Target, glutaredoxin: MKQALVYSNGSQECERAKMVLEACGQEVREFLLGADFSDRQFRAEFGSEAEYPQVAIGLNHRGTLKETLKFMSDTGMFV

Starting minibinder: MKEKYTKKEFIEEFKKHMKKKGVSSKIIDVFVKMIKEESNDIFDEEFISKNKSSDTIEIVFLLFFDSIQN

In silico complex, binder last:
């Protein structure tokens, strides 16, 4: 079973990321802002202008929800 | 291509096109849920003007329109 990581601030977009990844058979590990990491750590990892969520699929960072959905579409993960 | 879609019409056409592309019903249901969460005004002529919080829906529309054109 493939694992996906979601760095989440609890927003609707973060929940949508989890739902689509789970529907595609990913085991989602969610890291929650405030509980699991700070905004400072987020900015250090992903950049000062990074948006939530940030998603990795397997060992590869994919980016925001939009970037992740595009990657999933381009690589046939919805089929 | 239809000029305008009601939300209900868009959902039905989206489902048809995604099924033709081989997208699983589980994934289609997730996308349909996302569409249903959006307001009906995203299907009006003014959808584009100030939609900054709907990145997911933008991708859903792109998937749909690409499916129609291909």
């Amino acid at each position: 079973m493939k694992q996906a990581l979601v760095y989440s601030n609890g927003s609707q977009e973060c929940e949508r990321a989890k739902m689509v990844l789970e529907a595609c058979g990913q085991e989602v590990r969610e890291f929650l802002l405030g509980a699991d990491f700070s905004d400072r750590q987020f900015r250090a990892e992903f950049g000062s202008e990074a948006e939530y969520p940030q998603v990795a699929i397997g060992l590869n960072h994919r980016g925001t929800l939009k970037e992740t959905l595009k990657f999933m579409s381009d690589t046939g993960m919805f089929v | 291509m239809k000029e305008k879609y009601t939300k209900k019409e868009f959902i039905e056409e989206f489902k048809k096109h995604m099924k033709k592309k081989g997208v699983s019903s589980k994934i289609i249901d997730v996308f349909v849920k996302m569409i249903k969460e959006e307001s009906n005004d995203i299907f009006d002529e003014e959808f584009i003007s100030k939609n900054k919080s709907s990145d997911t829906i933008e991708i859903v529309f792109l998937l749909f329109f690409d499916s129609i054109q291909n």

All structures and outcomes here are computed rather than measured, with each effect reflecting how a structure prediction model scores the interface.

## Variant 1: positions 22, 33, 34, 56

The binder mutations p.Gly22Leu, p.Lys33Val, p.Met34Asp and p.Thr56Trp together score far below the starting design, the initial baseline. Originally, Lys33 rests on target Met19, Met34 and Thr56 lie against target Arg16, and Thr56 hydrogen-bonds to target Glu13. The variant cannot be placed reliably, so crowding by tryptophan is only one possible cause.

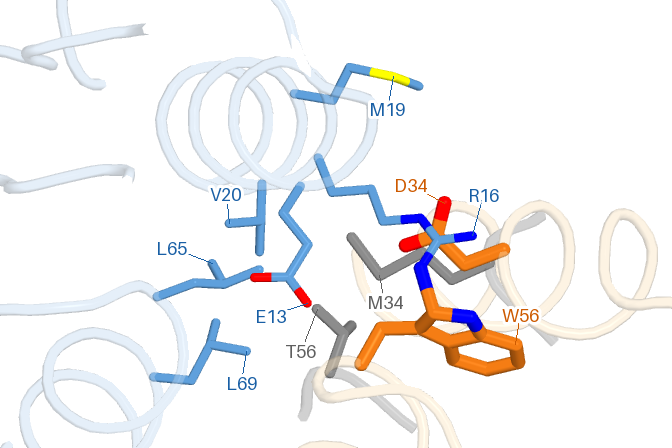
p.Thr56Trp and p.Met34Asp (old side chains gray, new orange) near target Glu13, Arg16 and Met19 (blue). Here and below, any dashes link polar atoms that lie close in one sampled model; the discussion ignores those that don't recur across predictions.

## Variant 2: positions 23, 27

With p.Val23Ala and p.Ile27Val, the design scores about level with the baseline. Ala23 only grazes target Phe78, where valine packed, while Val27 keeps target Ala23 and Phe78 but loses Cys24. This hydrophobic patch apparently tolerates trimming, though neither mutation is kept.

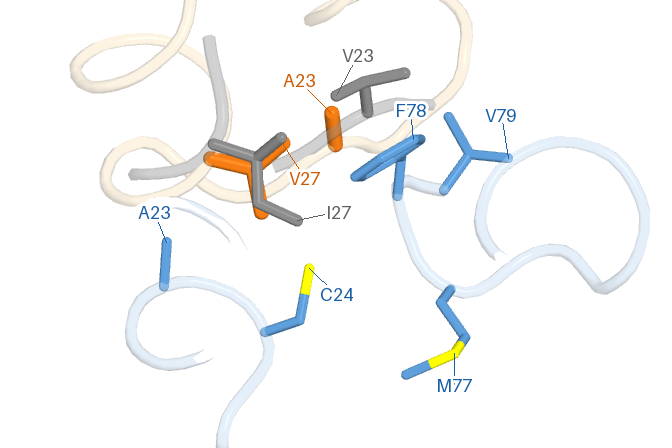
p.Ile27Val and p.Val23Ala beside target Ala23, Cys24 and Phe78.

## Variant 3: positions 31, 37

Pairing p.Phe31Trp with p.Glu37Asp scores far below the baseline. There, Phe31 sits against target Val20 and Phe78, and Glu37 forms a salt bridge with target Arg16. No dependable complex emerges for the variant. The larger ring may not fit, or the shorter acid may not reach.

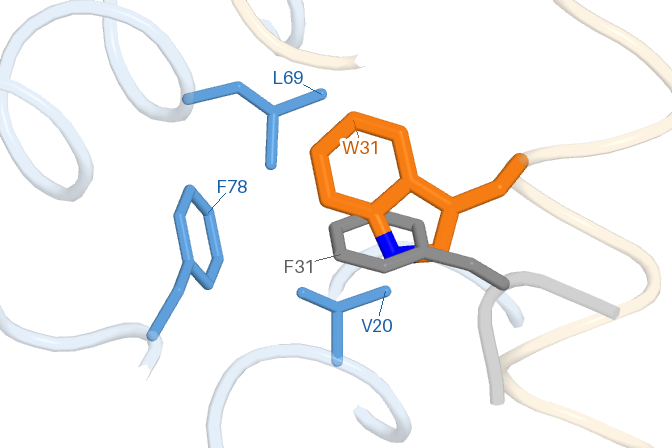
p.Phe31Trp with target Val20, Leu69 and Phe78.

## Variant 4: positions 24, 63

The score hardly moves with p.Ser24Asn and p.Leu63Ser, so the baseline stays. Loop residue 24 hydrogen-bonds to target Phe78 backbone to backbone, which asparagine preserves. Leu63 only brushes target Ser73 and Phe78, so serine probably gives up little by losing them.

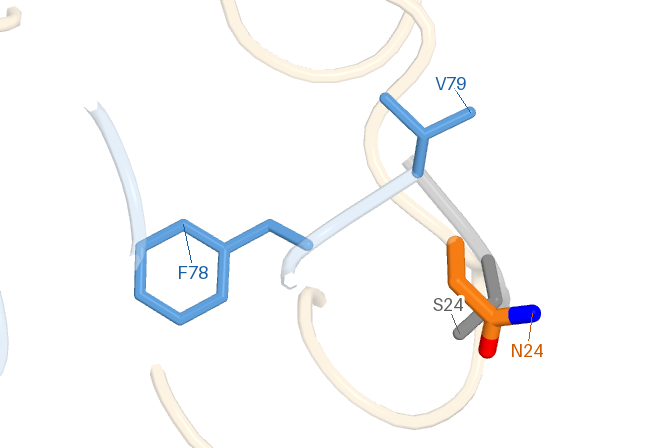
p.Ser24Asn next to target Phe78 and Val79.

## Variant 5: positions 31, 55, 58, 63

Combining p.Phe31Tyr, p.Asp55Asn, p.Glu58Ile and p.Leu63Val drops the score far below the baseline. Isoleucine cannot reproduce Glu58's salt bridge to target Lys66, asparagine removes another negative charge near that lysine, and tyrosine adds a hydroxyl at a hydrophobic contact. Any could matter, but the modelled pose is too uncertain to tell.

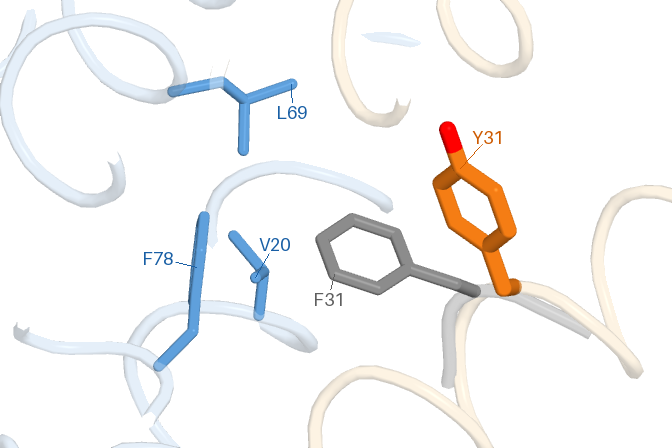
p.Phe31Tyr, overlaid on the baseline pose, with target Val20, Leu69 and Phe78.

## Variant 6: positions 38, 47, 55, 59

This variant carries p.Glu38Val, p.Phe47Glu, p.Asp55Ala and p.Ile59Asp, and scores below the baseline. Val38 loses a salt bridge to target Arg16, and Ala55 no longer leans on target Lys66. Asp59 gains a hydrogen bond to that lysine's backbone, but puts a charge against target Leu69, which is plausibly costly. Position 47 stays off the interface.

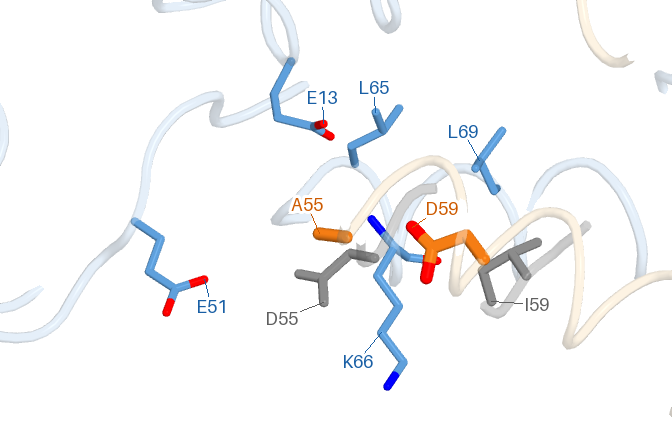
p.Ile59Asp and p.Asp55Ala near target Glu13, Lys66 and Leu69.

## Variant 7: positions 26, 37, 53, 56

Together, p.Lys26Glu, p.Glu37Leu, p.Ser53Val and p.Thr56Ile score far below the baseline. Target Arg16 loses its salt bridges from binder positions 37 and 38, and residue 26 loosens from target Ala23. Ile56 contacts target Arg16 and Leu65 but lacks the hydroxyl that bonded to Glu13. Hydrophobic packing seems a poor substitute for these polar links.

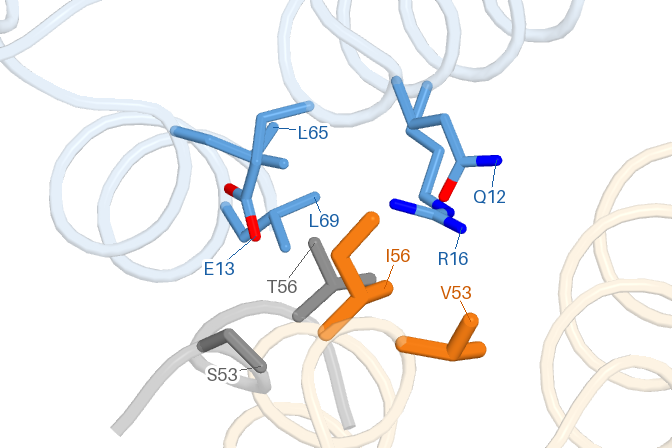
p.Thr56Ile and p.Ser53Val with target Glu13, Arg16 and Leu65.

## Variant 8: positions 26, 58

Introducing p.Lys26Arg and p.Glu58Tyr roughly matches the baseline's score, and neither is retained. Arg26 lies on target Ala23 as lysine did. Tyr58 trades the salt bridge with target Lys66 for packing, while Thr56 picks up target Leu65, suggesting that this bridge is replaceable.

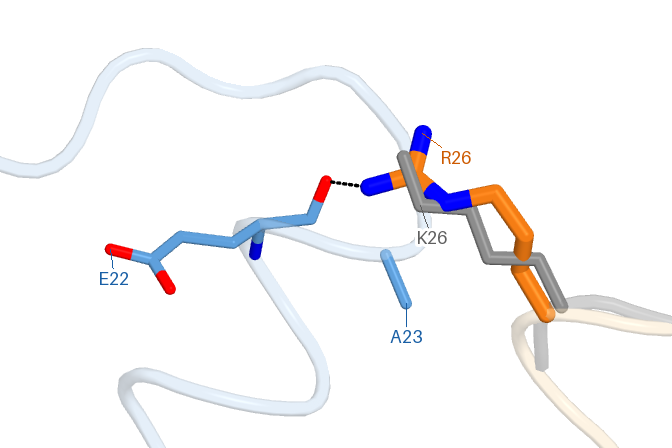
p.Lys26Arg beside target Glu22 and Ala23.

## Variant 9: positions 22, 24

The loop mutations p.Gly22Phe and p.Ser24Trp score below the baseline. Phe22 reaches target Phe78 and Trp24 meets target Cys24, but the backbone hydrogen bond to Phe78 disappears, as does binder Val23's contact with that ring. The added bulk probably displaces the loop, and new packing elsewhere does not appear to compensate.

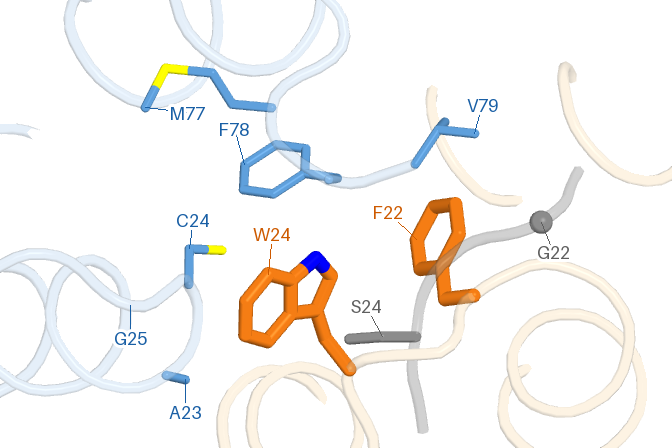
p.Ser24Trp and p.Gly22Phe around target Cys24, Phe78 and Val79.

## Variant 10: positions 33, 34, 59, 63

A design with p.Lys33Glu, p.Met34Phe, p.Ile59Val and p.Leu63Lys comes in below the baseline. Phe34 keeps target Arg16 and adds Met19, but Glu33 lets go of that methionine. The shorter Val59 loses target Lys66 and Leu69, and Lys63 finds no lasting partner. Lost packing may outweigh the gain.

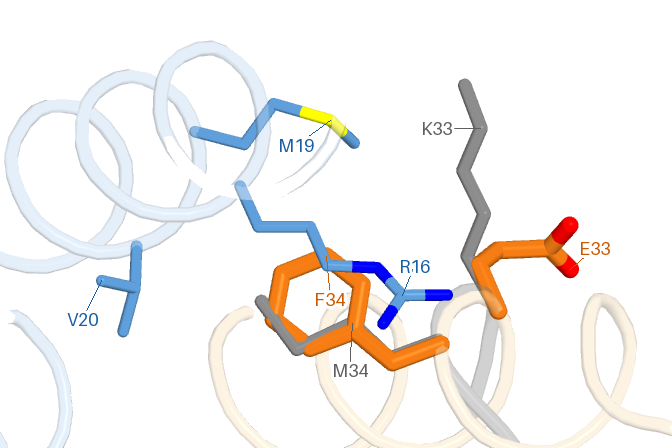
p.Met34Phe and p.Lys33Glu with target Arg16, Met19 and Val20.

## Variant 11: positions 31, 34, 38, 63

With p.Phe31Trp, p.Met34Leu, p.Glu38Asp and p.Leu63Arg, the score falls far below the baseline. There is no trustworthy pose from which to read contacts. Tryptophan at the site facing target Val20 and Phe78 is shared with variant 3, making it a suspect, although neither variant isolates it.

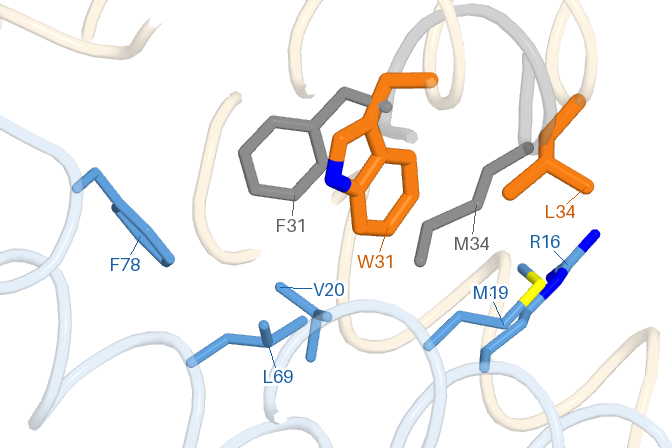
p.Phe31Trp and p.Met34Leu, overlaid on the baseline pose, with target Arg16, Val20 and Phe78.

## Variant 12: positions 21, 38, 55, 63

The set p.Lys21Glu, p.Glu38Asp, p.Asp55Phe and p.Leu63Met scores far below the baseline. Asp38 scarcely reaches target Arg16, and the unchanged Glu37 also loses its bridge there. Phe55 removes a charge near target Glu13 and Glu51 but leaves Lys66 behind. Binder Ile57 now meets target Phe78, hinting at a shifted pose.

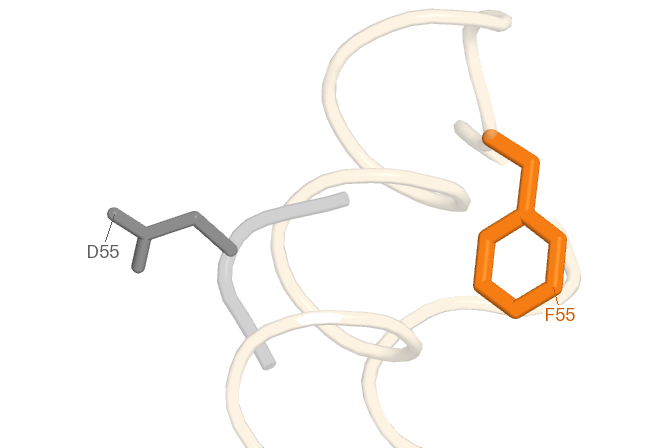
p.Asp55Phe, with the baseline binder overlaid on the new pose and no target residue close enough to draw.

## Variant 13: positions 23, 27, 31, 37

Applying p.Val23Ile, p.Ile27Lys, p.Phe31Arg and p.Glu37Gln leaves the design far below the baseline. Positive charges replace hydrophobic side chains that covered target Val20, Ala23, Cys24 and Phe78, and an acid facing target Arg16 is neutralized. Both changes look unfavorable, but without a reliable pose this remains inference.

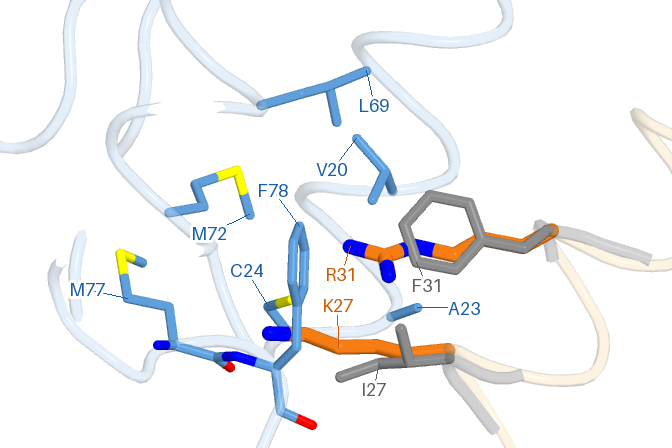
p.Ile27Lys and p.Phe31Arg, overlaid on the baseline pose, with target Val20, Cys24 and Phe78.

## Variant 14: positions 27, 34

The pair p.Ile27Val and p.Met34Ile scores above the baseline, and both are carried forward. Val27 drops target Cys24 but holds Ala23 and Phe78, while Ile34 lies against target Arg16 as methionine did. On another helix, binder Asp55 and Thr56 gain backbone hydrogen bonds to target Glu13, so the binder may settle differently. Val27 brought no gain in variant 2, which points toward Ile34 without proving it.

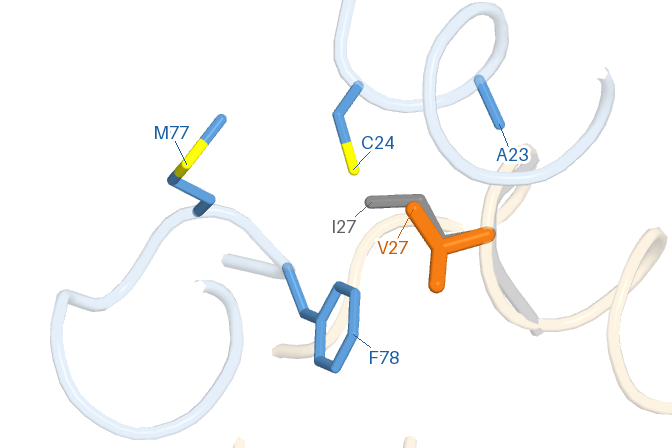
p.Ile27Val with target Ala23, Cys24 and Phe78.

## Variant 15: positions 30, 55

Adding p.Val30Ser and p.Asp55Asn scores far below the new baseline. Ser30 still touches target Met19 and Val20, but offers a hydroxyl to a hydrophobic surface. Asn55 keeps its backbone bond to target Glu13 yet loses target Leu65 and a hydrogen bond to Lys66's backbone. Binder Ser54 also loses its bond to target Arg16. Either mutation could be responsible.

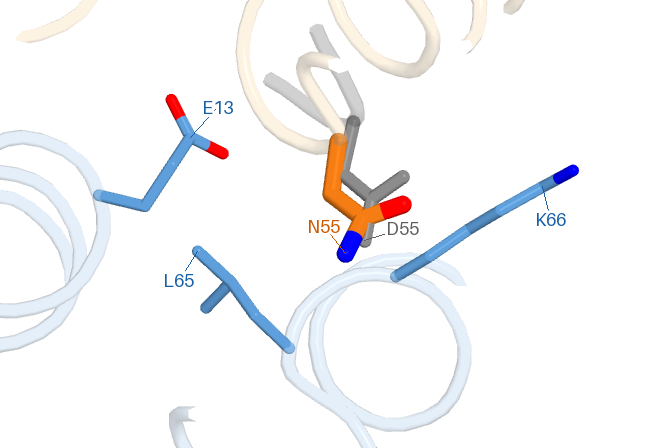
p.Asp55Asn near target Glu13, Leu65 and Lys66.

## Variant 16: positions 24, 39, 57, 66

With p.Ser24Lys, p.Ser39Pro, p.Ile57Leu and p.Asp66Gln, the design scores above the baseline, and all four are kept. Lys24 preserves the backbone bond to target Phe78, adds hydrogen bonds to the backbone of target Met77 and Val79, and lies along Val79. That makes it the likeliest contributor, though the other three, which lack stable target contacts, could act indirectly. Binder Ser54 gains a bond to target Glu13, while Phe31 loses target Val20 and Glu38 its bridge to target Arg16.

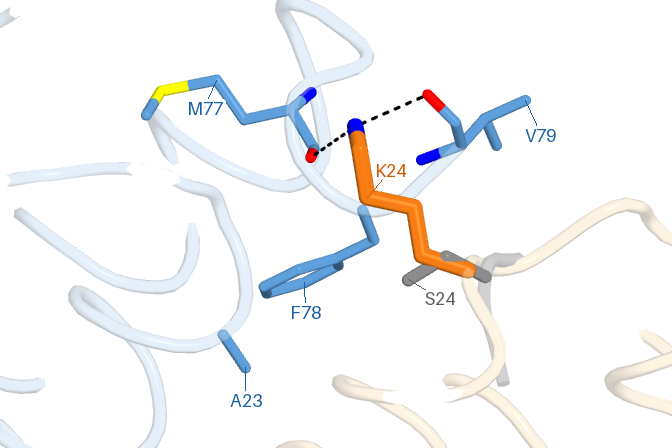
p.Ser24Lys alongside target Met77, Phe78 and Val79.

## The resulting design and what the target favors

Variant 16 is the best overall and scores far above the start, with a confidently predicted interface. It carries p.Ser24Lys, p.Ile27Val, p.Met34Ile, p.Ser39Pro, p.Ile57Leu and p.Asp66Gln.

Final sequence: MKEKYTKKEFIEEFKKHMKKKGVKSKVIDVFVKIIKEEPNDIFDEEFISKNKSSDTLEIVFLLFFQSIQN

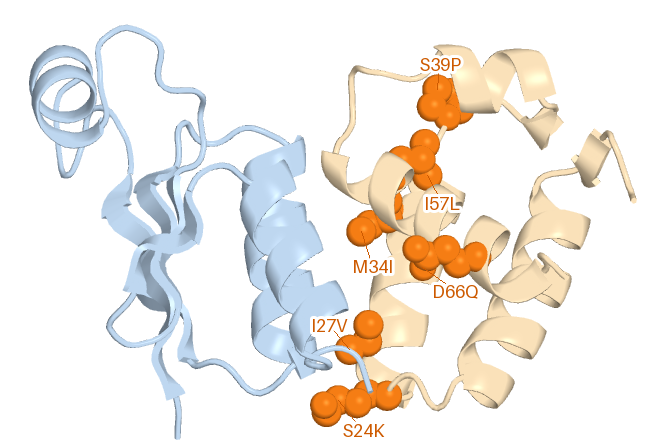
The final complex, with the target pale blue, the binder pale orange and mutated side chains as orange spheres.

The predictions favor hydrophobic cover of target Met19, Val20, Ala23 and Phe78, supplied by binder Val23, Val27, Val30 and Phe31. Next to this patch, they favor a residue 24 that keeps its backbone hydrogen bond, with lysine also reaching the target's C-terminal backbone. At the polar end, they favor Glu37 and an aliphatic residue 34 against target Arg16, and the small hydrogen-bonding Ser54, Asp55 and Thr56 around target Glu13. Ile59 adds hydrophobic packing on target Leu69.

Changes to avoid, judging only from combined mutations, are replacing Phe31, shortening or neutralizing Glu37, making positions 27 or 30 polar, shrinking or charging Ile59, and putting aromatics at 22 and 24. Asp55 and Thr56 also look worth keeping: despite the aspartate's closeness to target Glu13, every variant that replaces either scores below its baseline.